# Reshaping a nanobody against a metallopeptidase family protein

Our target was a metallopeptidase family protein from unclassified Elusimicrobiota.

Target sequence: MKVARSRFIDLAEEAFADVPEVFRRLVFNVAIDVRARPGPEAGRWSGSRSLLGLYTGLPREDMAAVDAGPHLPARIVLYQANIESCCGDEADLRRQLRLTLRHELAHHFGFSDAELRRKWPEGA

Starting nanobody, numbered sequentially rather than by an antibody scheme: QLQLVESGGGLVQAGGSMRLSCAASRNIAGFVMGWHRQAPGKQRELVAKIYYDITNYADSVKGRFTISRDNTKNTVYLQMNSLKVEDTAVYYCAAESFVNLRVYWGQGTQVTVSS

Every structure and every binding outcome here was predicted by computer rather than measured.

## 1. Y52V+V103T

We began with Y52V+V103T, and computed binding went up. In the binder's CDR2, Tyr52 had rested against the target's Glu21, Arg24 and Arg25, with a hydrogen bond to Arg24. Valine gave up that bond but kept the packing, while the binder's Tyr51 settled onto Arg24 and its Arg26 onto target Asp10. Position 103, in CDR3, made no lasting contact either way. Perhaps a compact side chain fitted this helical surface more easily, though neither mutation was tested alone. This design became the template.

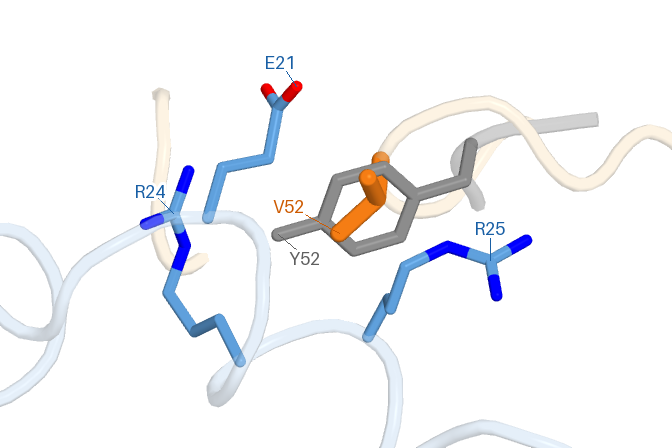
Y52V, with the old side chain in gray, the new one in orange, and target Glu21, Arg24 and Arg25 in blue. The close-ups each come from a single predicted structure, whose polar contacts are dashed; only those that persist from model to model count as bonds in the text.

## 2. F98Y+Y104I

With F98Y+Y104I, both in CDR3, the design scored level with the template, which we kept. Tyr98 preserved the phenylalanine's hydrophobic contacts with target Phe16, Val27 and Ile32, and added a hydrogen bond to the Val27 backbone. Ile104 lost the tyrosine's packing and hydrogen bond with target Glu13, but the binder's Arg102 gained salt bridges to Asp10 and Glu13. Gains and losses may have cancelled.

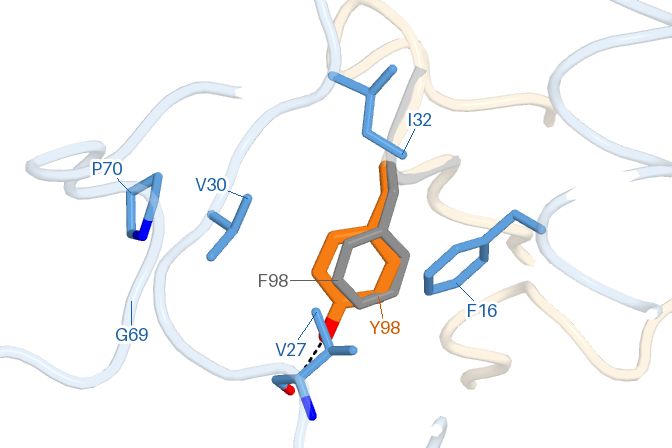
F98Y among target Phe16, Val27, Val30 and Ile32.

## 3. Y51F+I54V

Back in CDR2, Y51F+I54V left computed binding about where it was. Without its hydroxyl, residue 51 could no longer hydrogen-bond to the backbone of target Arg24, but the ring still lay against that residue and now reached Phe16. The binder's Ile54 had only grazed target Arg25, so valine had little to lose. The hydroxyl looked dispensable, and the template stood.

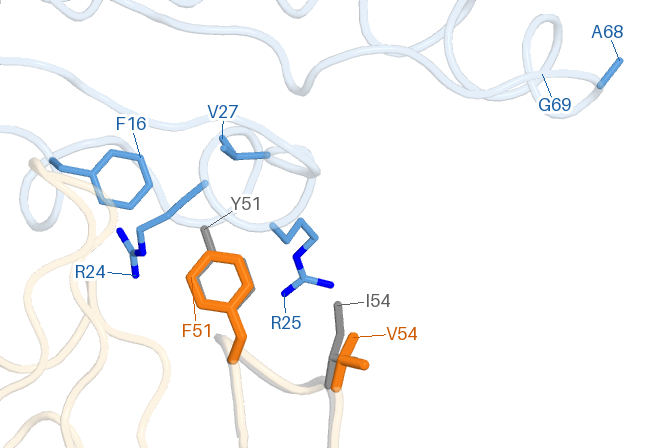
Y51F+I54V near target Phe16, Arg24 and Arg25.

## 4. N100H+L101Y

Next came N100H+L101Y in CDR3, which ranked alongside the template and was not adopted. Like asparagine, His100 hydrogen-bonded to the backbone of a target strand at Ile32 and Val34, and it added packing against Ile9, Asp33 and Val34. Tyr101 leaned on target Ala31, just as leucine had. Notice that the extra contact brought no clear benefit.

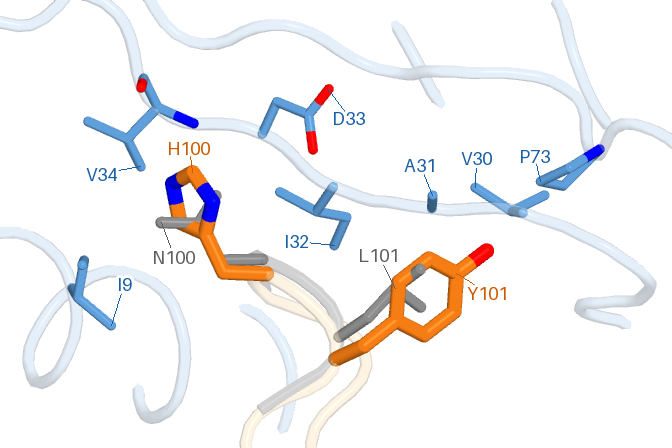
N100H+L101Y beside target Ile9, Ala31, Ile32, Asp33 and Val34.

## 5. Y51V+I54P

Computed binding went down with Y51V+I54P. Valine at 51 lost the tyrosine's hold on target Arg24, and the binder's Val52 slipped off that residue too. New contacts from CDR1 to target Ala17 did not compensate. Valine may have been too short to reach, or proline, which made no steady contact, may have strained the CDR2 backbone. We could not separate the two.

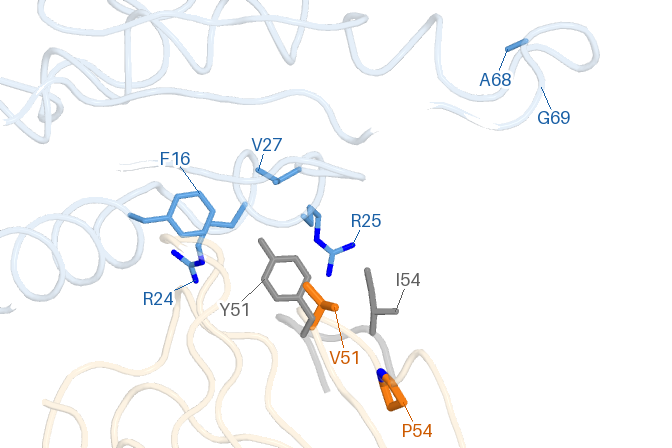
Y51V+I54P with target Phe16, Arg24 and Arg25.

## 6. S97I+V99I

The design carrying S97I+V99I scored far below the template. In CDR3, Ser97 had hydrogen-bonded to target Glu13, and Val99 had nestled among target Ile9, Ala12, Glu13 and Ile32. The mutant could not be placed reliably, so we had no new contacts to read. Isoleucine lacks serine's hydroxyl and is larger than either original residue, which made a lost bond and crowding both plausible.

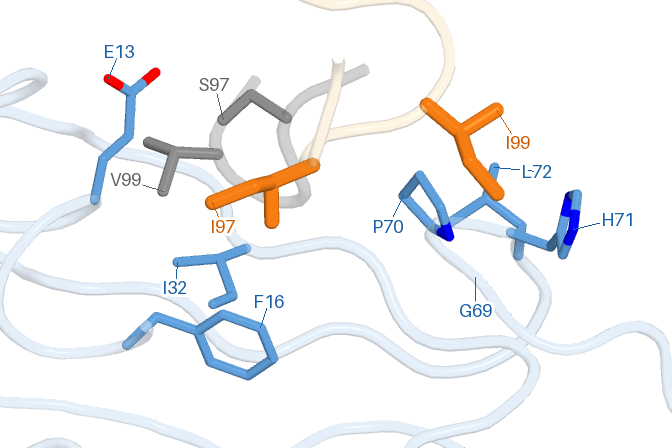
S97I+V99I laid onto the template's pose, near target Glu13, Phe16 and Ile32.

## 7. A29Y+N100M

A29Y+N100M made little difference to computed binding, and the template stayed. In CDR1, Tyr29 kept the backbone hydrogen bond to target Arg24 and added contact with Ala17. Met100 traded asparagine's bond to target Val34 for packing on Ile9, Asp33 and Val34, while its backbone still paired with Ile32. That pairing needs no particular side chain, which may explain why both histidine and methionine were tolerated.

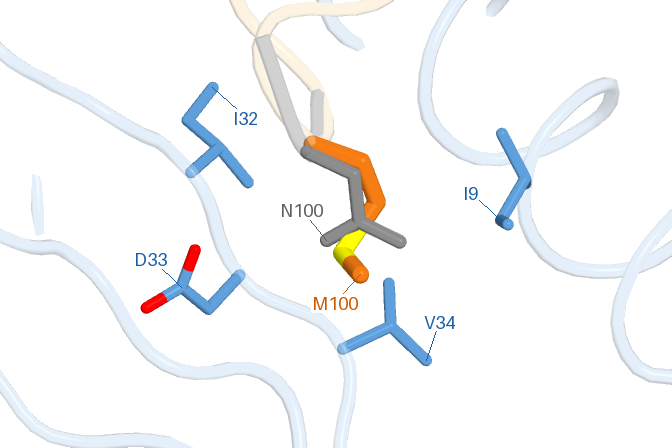
N100M alongside target Ile9, Ile32, Asp33 and Val34.

## 8. E96Y+F98Y

What about E96Y+F98Y? It roughly tied with the template and was set aside. Position 96 of CDR3 had no stable contact as either glutamate or tyrosine. Tyr98 again matched phenylalanine against target Phe16, Val27 and Ile32, this time without the extra hydrogen bond. Either ring seemed to suit that hydrophobic patch.

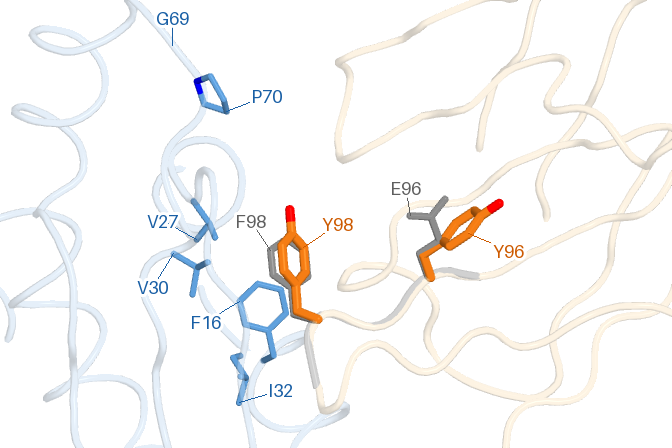
E96Y+F98Y with target Phe16, Val27 and Ile32.

## 9. Y51K+V52I

Computed binding held steady with Y51K+V52I, so the template was unchanged. Lys51 exchanged tyrosine's contacts with target Arg24 for a hydrogen bond to the backbone of target Val27. Ile52 covered Glu21, Arg24 and Arg25 on the target, as valine had. Position 51 apparently could do without a ring when its side chain still reached the target.

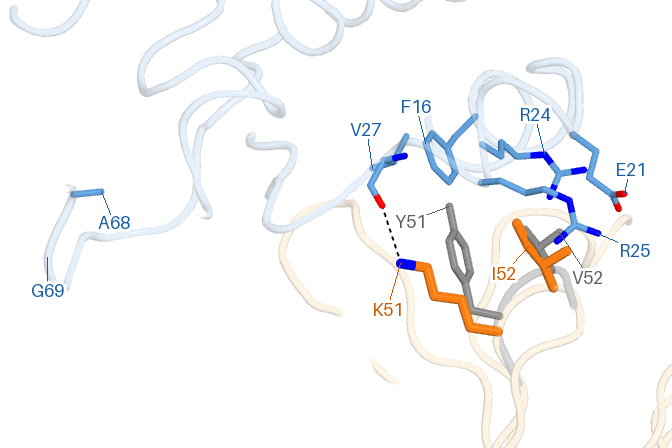
Y51K+V52I near target Glu21, Arg24, Arg25 and Val27.

## 10. F98W+V99W

F98W+V99W sent computed binding sharply down. Trp98 still touched target Phe16 and Ile32, but lost Val27 and the backbone bond to Ile32. Trp99 left valine's niche and merely brushed target Val30. Next door, the binder's Asn100 lost its bonds to the target strand, and new salt bridges from its Arg102 brought no rescue. The bulky pair probably kept CDR3 from lying close along that strand.

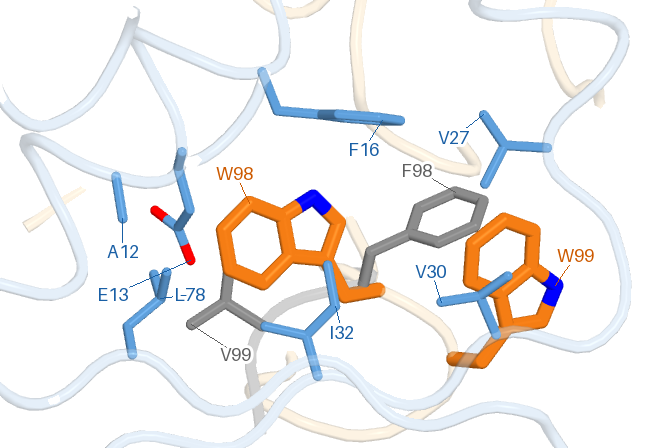
F98W+V99W amid target Phe16, Val27, Val30 and Ile32.

## 11. Y51K+S97N

Y51K+S97N ranked far worse than the template. No trustworthy pose emerged, so we could not follow what became of the contacts with target Arg24 and Glu13. Recall, though, that Lys51 was tolerated in design 9, albeit beside Ile52. Suspicion therefore fell on Asn97. Asparagine can still form hydrogen bonds, so serine's small size may have mattered, a reading that also fitted design 6.

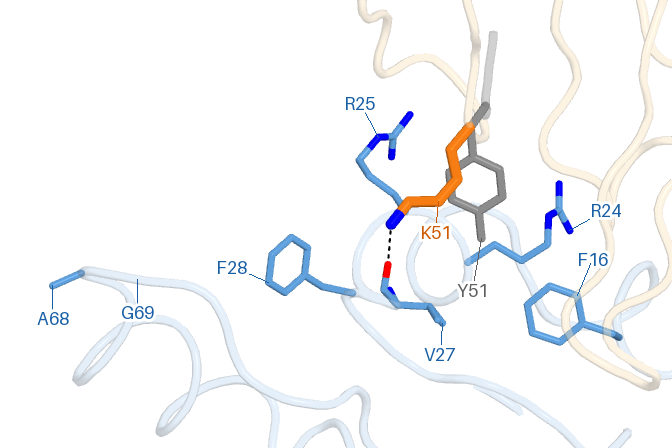
Y51K with target Phe16, Arg24, Arg25 and Val27.

## 12. Y51Q+V99Y

With Y51Q+V99Y, the design scored below the template. Gln51 preserved the hydrogen bond to the target's Arg24 backbone. Tyr99, however, moved out of valine's site to target Asn29 and Val30, and the binder shifted. Its Phe98 and Asn100 lost their backbone pairing with Ile32, although its Arg102 found new polar partners. As in design 10, a large ring at 99 seemed the likely problem.

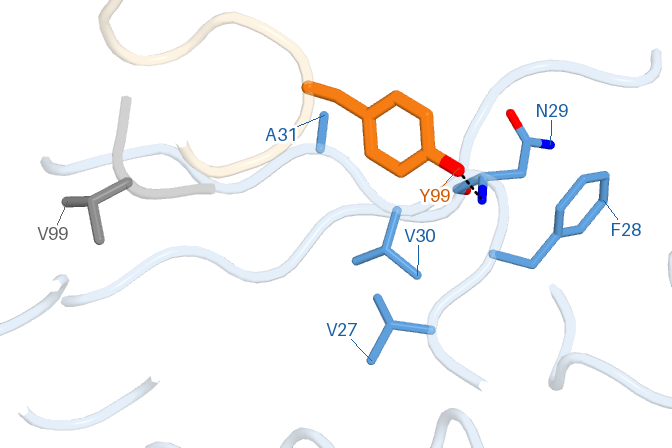
V99Y near target Asn29 and Val30, with the old binder laid onto the new pose.

## 13. V32I+N56D

V32I+N56D scored above the template. Neither the binder's position 32, in CDR1, nor its position 56, in CDR2, touched the target consistently before or after, so the contacts did not explain the gain. A subtle effect on loop shape was possible, but only a guess. Both mutations were carried into the new template.

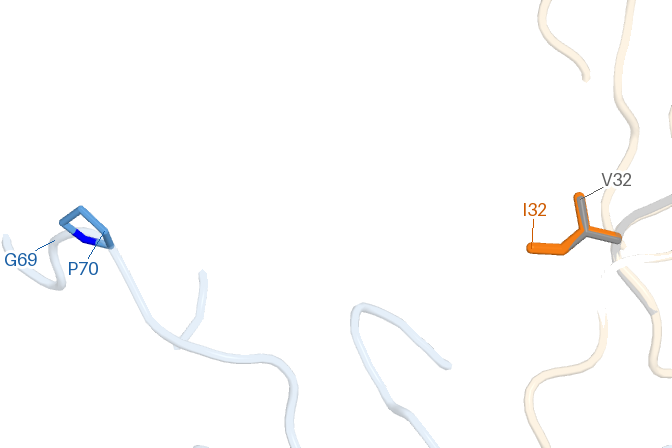
The binder's V32I with target Gly69 and Pro70.

## 14. V52L+L101G

Against that template, V52L+L101G ranked far worse. Leu52 kept valine's contacts with target Glu21, Arg24 and Arg25. Gly101 lost leucine's contact with target Ala31, and the binder's Phe98 stopped packing on target Val27 and Ile32. With the losses clustered in CDR3, glycine was the likelier cause: removing a side chain and freeing the backbone could have loosened the loop.

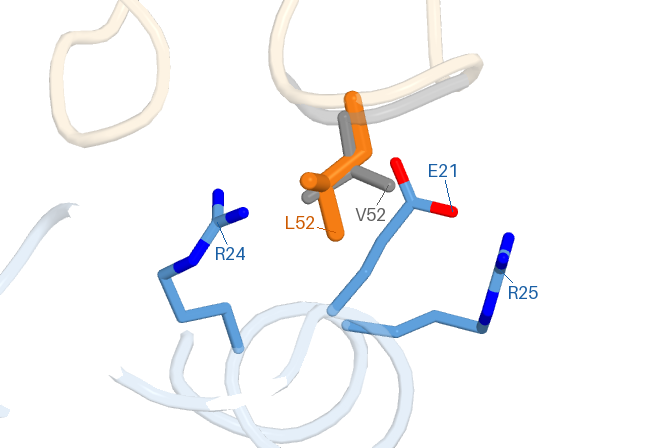
V52L against target Glu21, Arg24 and Arg25.

## 15. V52D+I54D

For V52D+I54D, computed binding went down. Where valine had simply packed, Asp52 formed a salt bridge with target Arg24, but also sat close to the negative Glu21. The binder's Asp53 lost its bridge to Arg25 and approached Glu21 as well, while Asp54 found no steady partner. Although the binder's Arg69 paired with Glu21, a run of aspartates probably brought too much negative charge to this mixed patch.

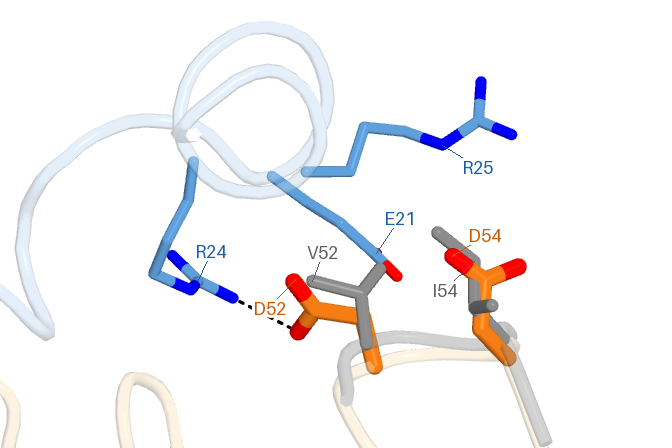
V52D+I54D with target Glu21, Arg24 and Arg25.

## 16. N100D+L101G

N100D+L101G landed far below the template. The binder took a different pose, in which Asp100 formed a salt bridge with target Lys119 in place of the bonds to Ile32 and Val34. Position 101 no longer touched target Ala31. Both designs containing Gly101 had now fallen steeply, which strengthened the case against it, though the new charge could have contributed here.

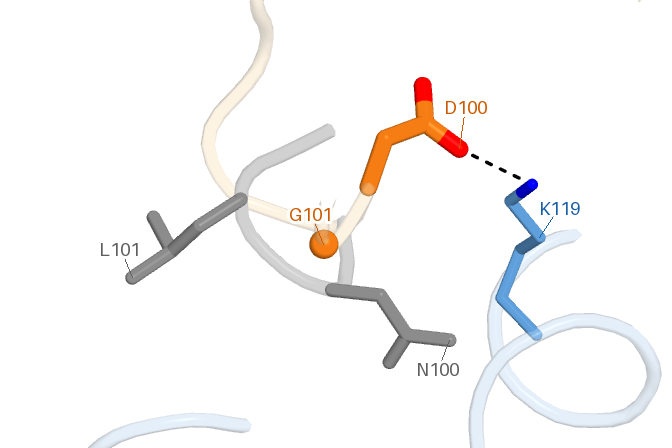
N100D+L101G and target Lys119, with the old binder laid onto the new pose.

## 17. D53S+V99K

Computed binding went a long way down with D53S+V99K. The prediction gave no dependable pose, leaving us to reason from the template. Serine removed the charge that had paired the binder's Asp53 with target Arg25, while lysine put a long, charged chain where Val99 had filled a largely hydrophobic niche. Either could have hurt, but every earlier design that replaced Val99 had also lost ground.

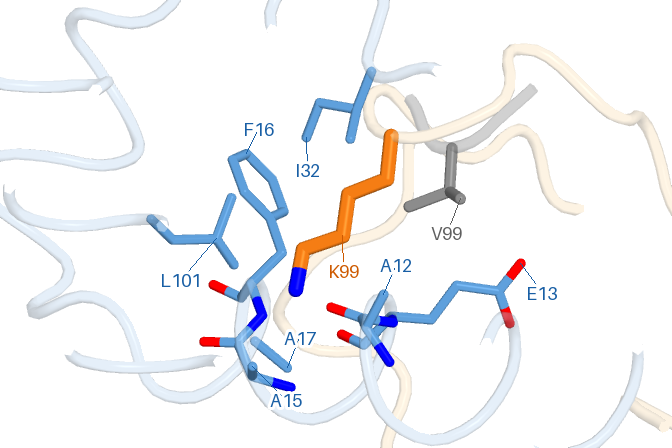
V99K laid onto the template's pose, near target Ala12, Glu13, Phe16 and Ile32.

## 18. R26K+F31G

In CDR1, R26K+F31G ranked much worse than the template. Arg26 had formed salt bridges with target Asp10 and Glu13, whereas lysine held only Asp10. Gly31 lost phenylalanine's packing on Glu13, and the binder's Gln1 lost its backbone hydrogen bond to Asp10. Arginine's broad charged group and the phenyl ring may both have helped secure this acidic helix, but their shares remained unresolved.

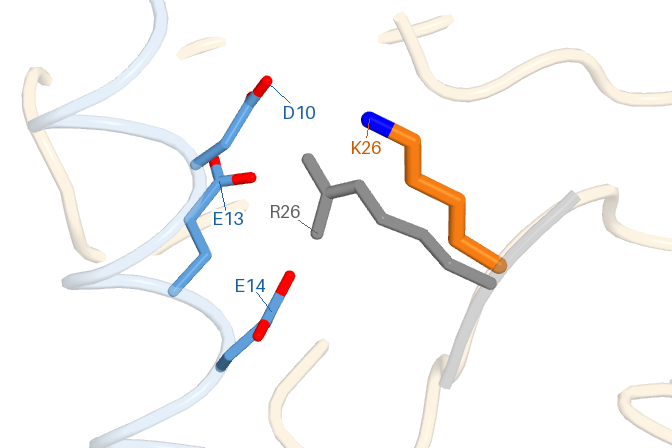
R26K beside target Asp10, Glu13 and Glu14.

## What this target wanted from a binder

The best was design 13, which carried V32I+Y52V+N56D+V103T and ranked far better than the start, with a confidently predicted interface.

Its sequence: QLQLVESGGGLVQAGGSMRLSCAASRNIAGFIMGWHRQAPGKQRELVAKIYVDITDYADSVKGRFTISRDNTKNTVYLQMNSLKVEDTAVYYCAAESFVNLRTYWGQGTQVTVSS

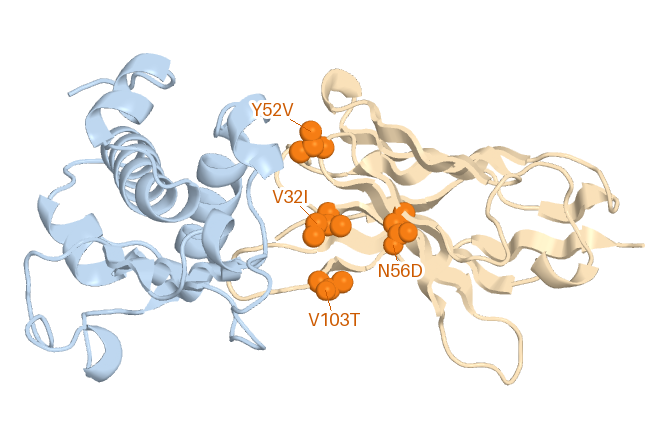
The whole final complex, with the target in pale blue, the binder in pale orange, and side chains that differ from the start as orange spheres.

So what did the predictions favor? Above all, they favored a CDR3 lying snugly between the target's helix and strand, with the backbones of binder residues 98 and 100 bonded to target Ile32. That went with a small serine at 97 facing target Glu13, phenylalanine or tyrosine at 98 on the hydrophobic patch, and a compact valine at 99. Position 100 accepted asparagine, histidine or methionine, and position 101 accepted leucine or tyrosine against target Ala31.

Around that core, they favored the binder's Arg26 and Phe31 against the acidic helix bearing Asp10 and Glu13. Its Tyr104 joined them there but appeared replaceable. In CDR2, the preference was for an aromatic or long side chain at 51, valine or isoleucine at 52, and Asp53 paired with target Arg25. Positions without steady contacts deserved attention too, since one gain came entirely from them.

Because mutations came in pairs, these single-position lessons remained inferences. Still, the predictions argued against larger side chains at 97 or 99, glycine at 101, trimming the CDR1 contacts, and clustering acidic residues near target Glu21. Where CDR3 lost its backbone pairing with the target strand, new salt bridges elsewhere never restored computed binding.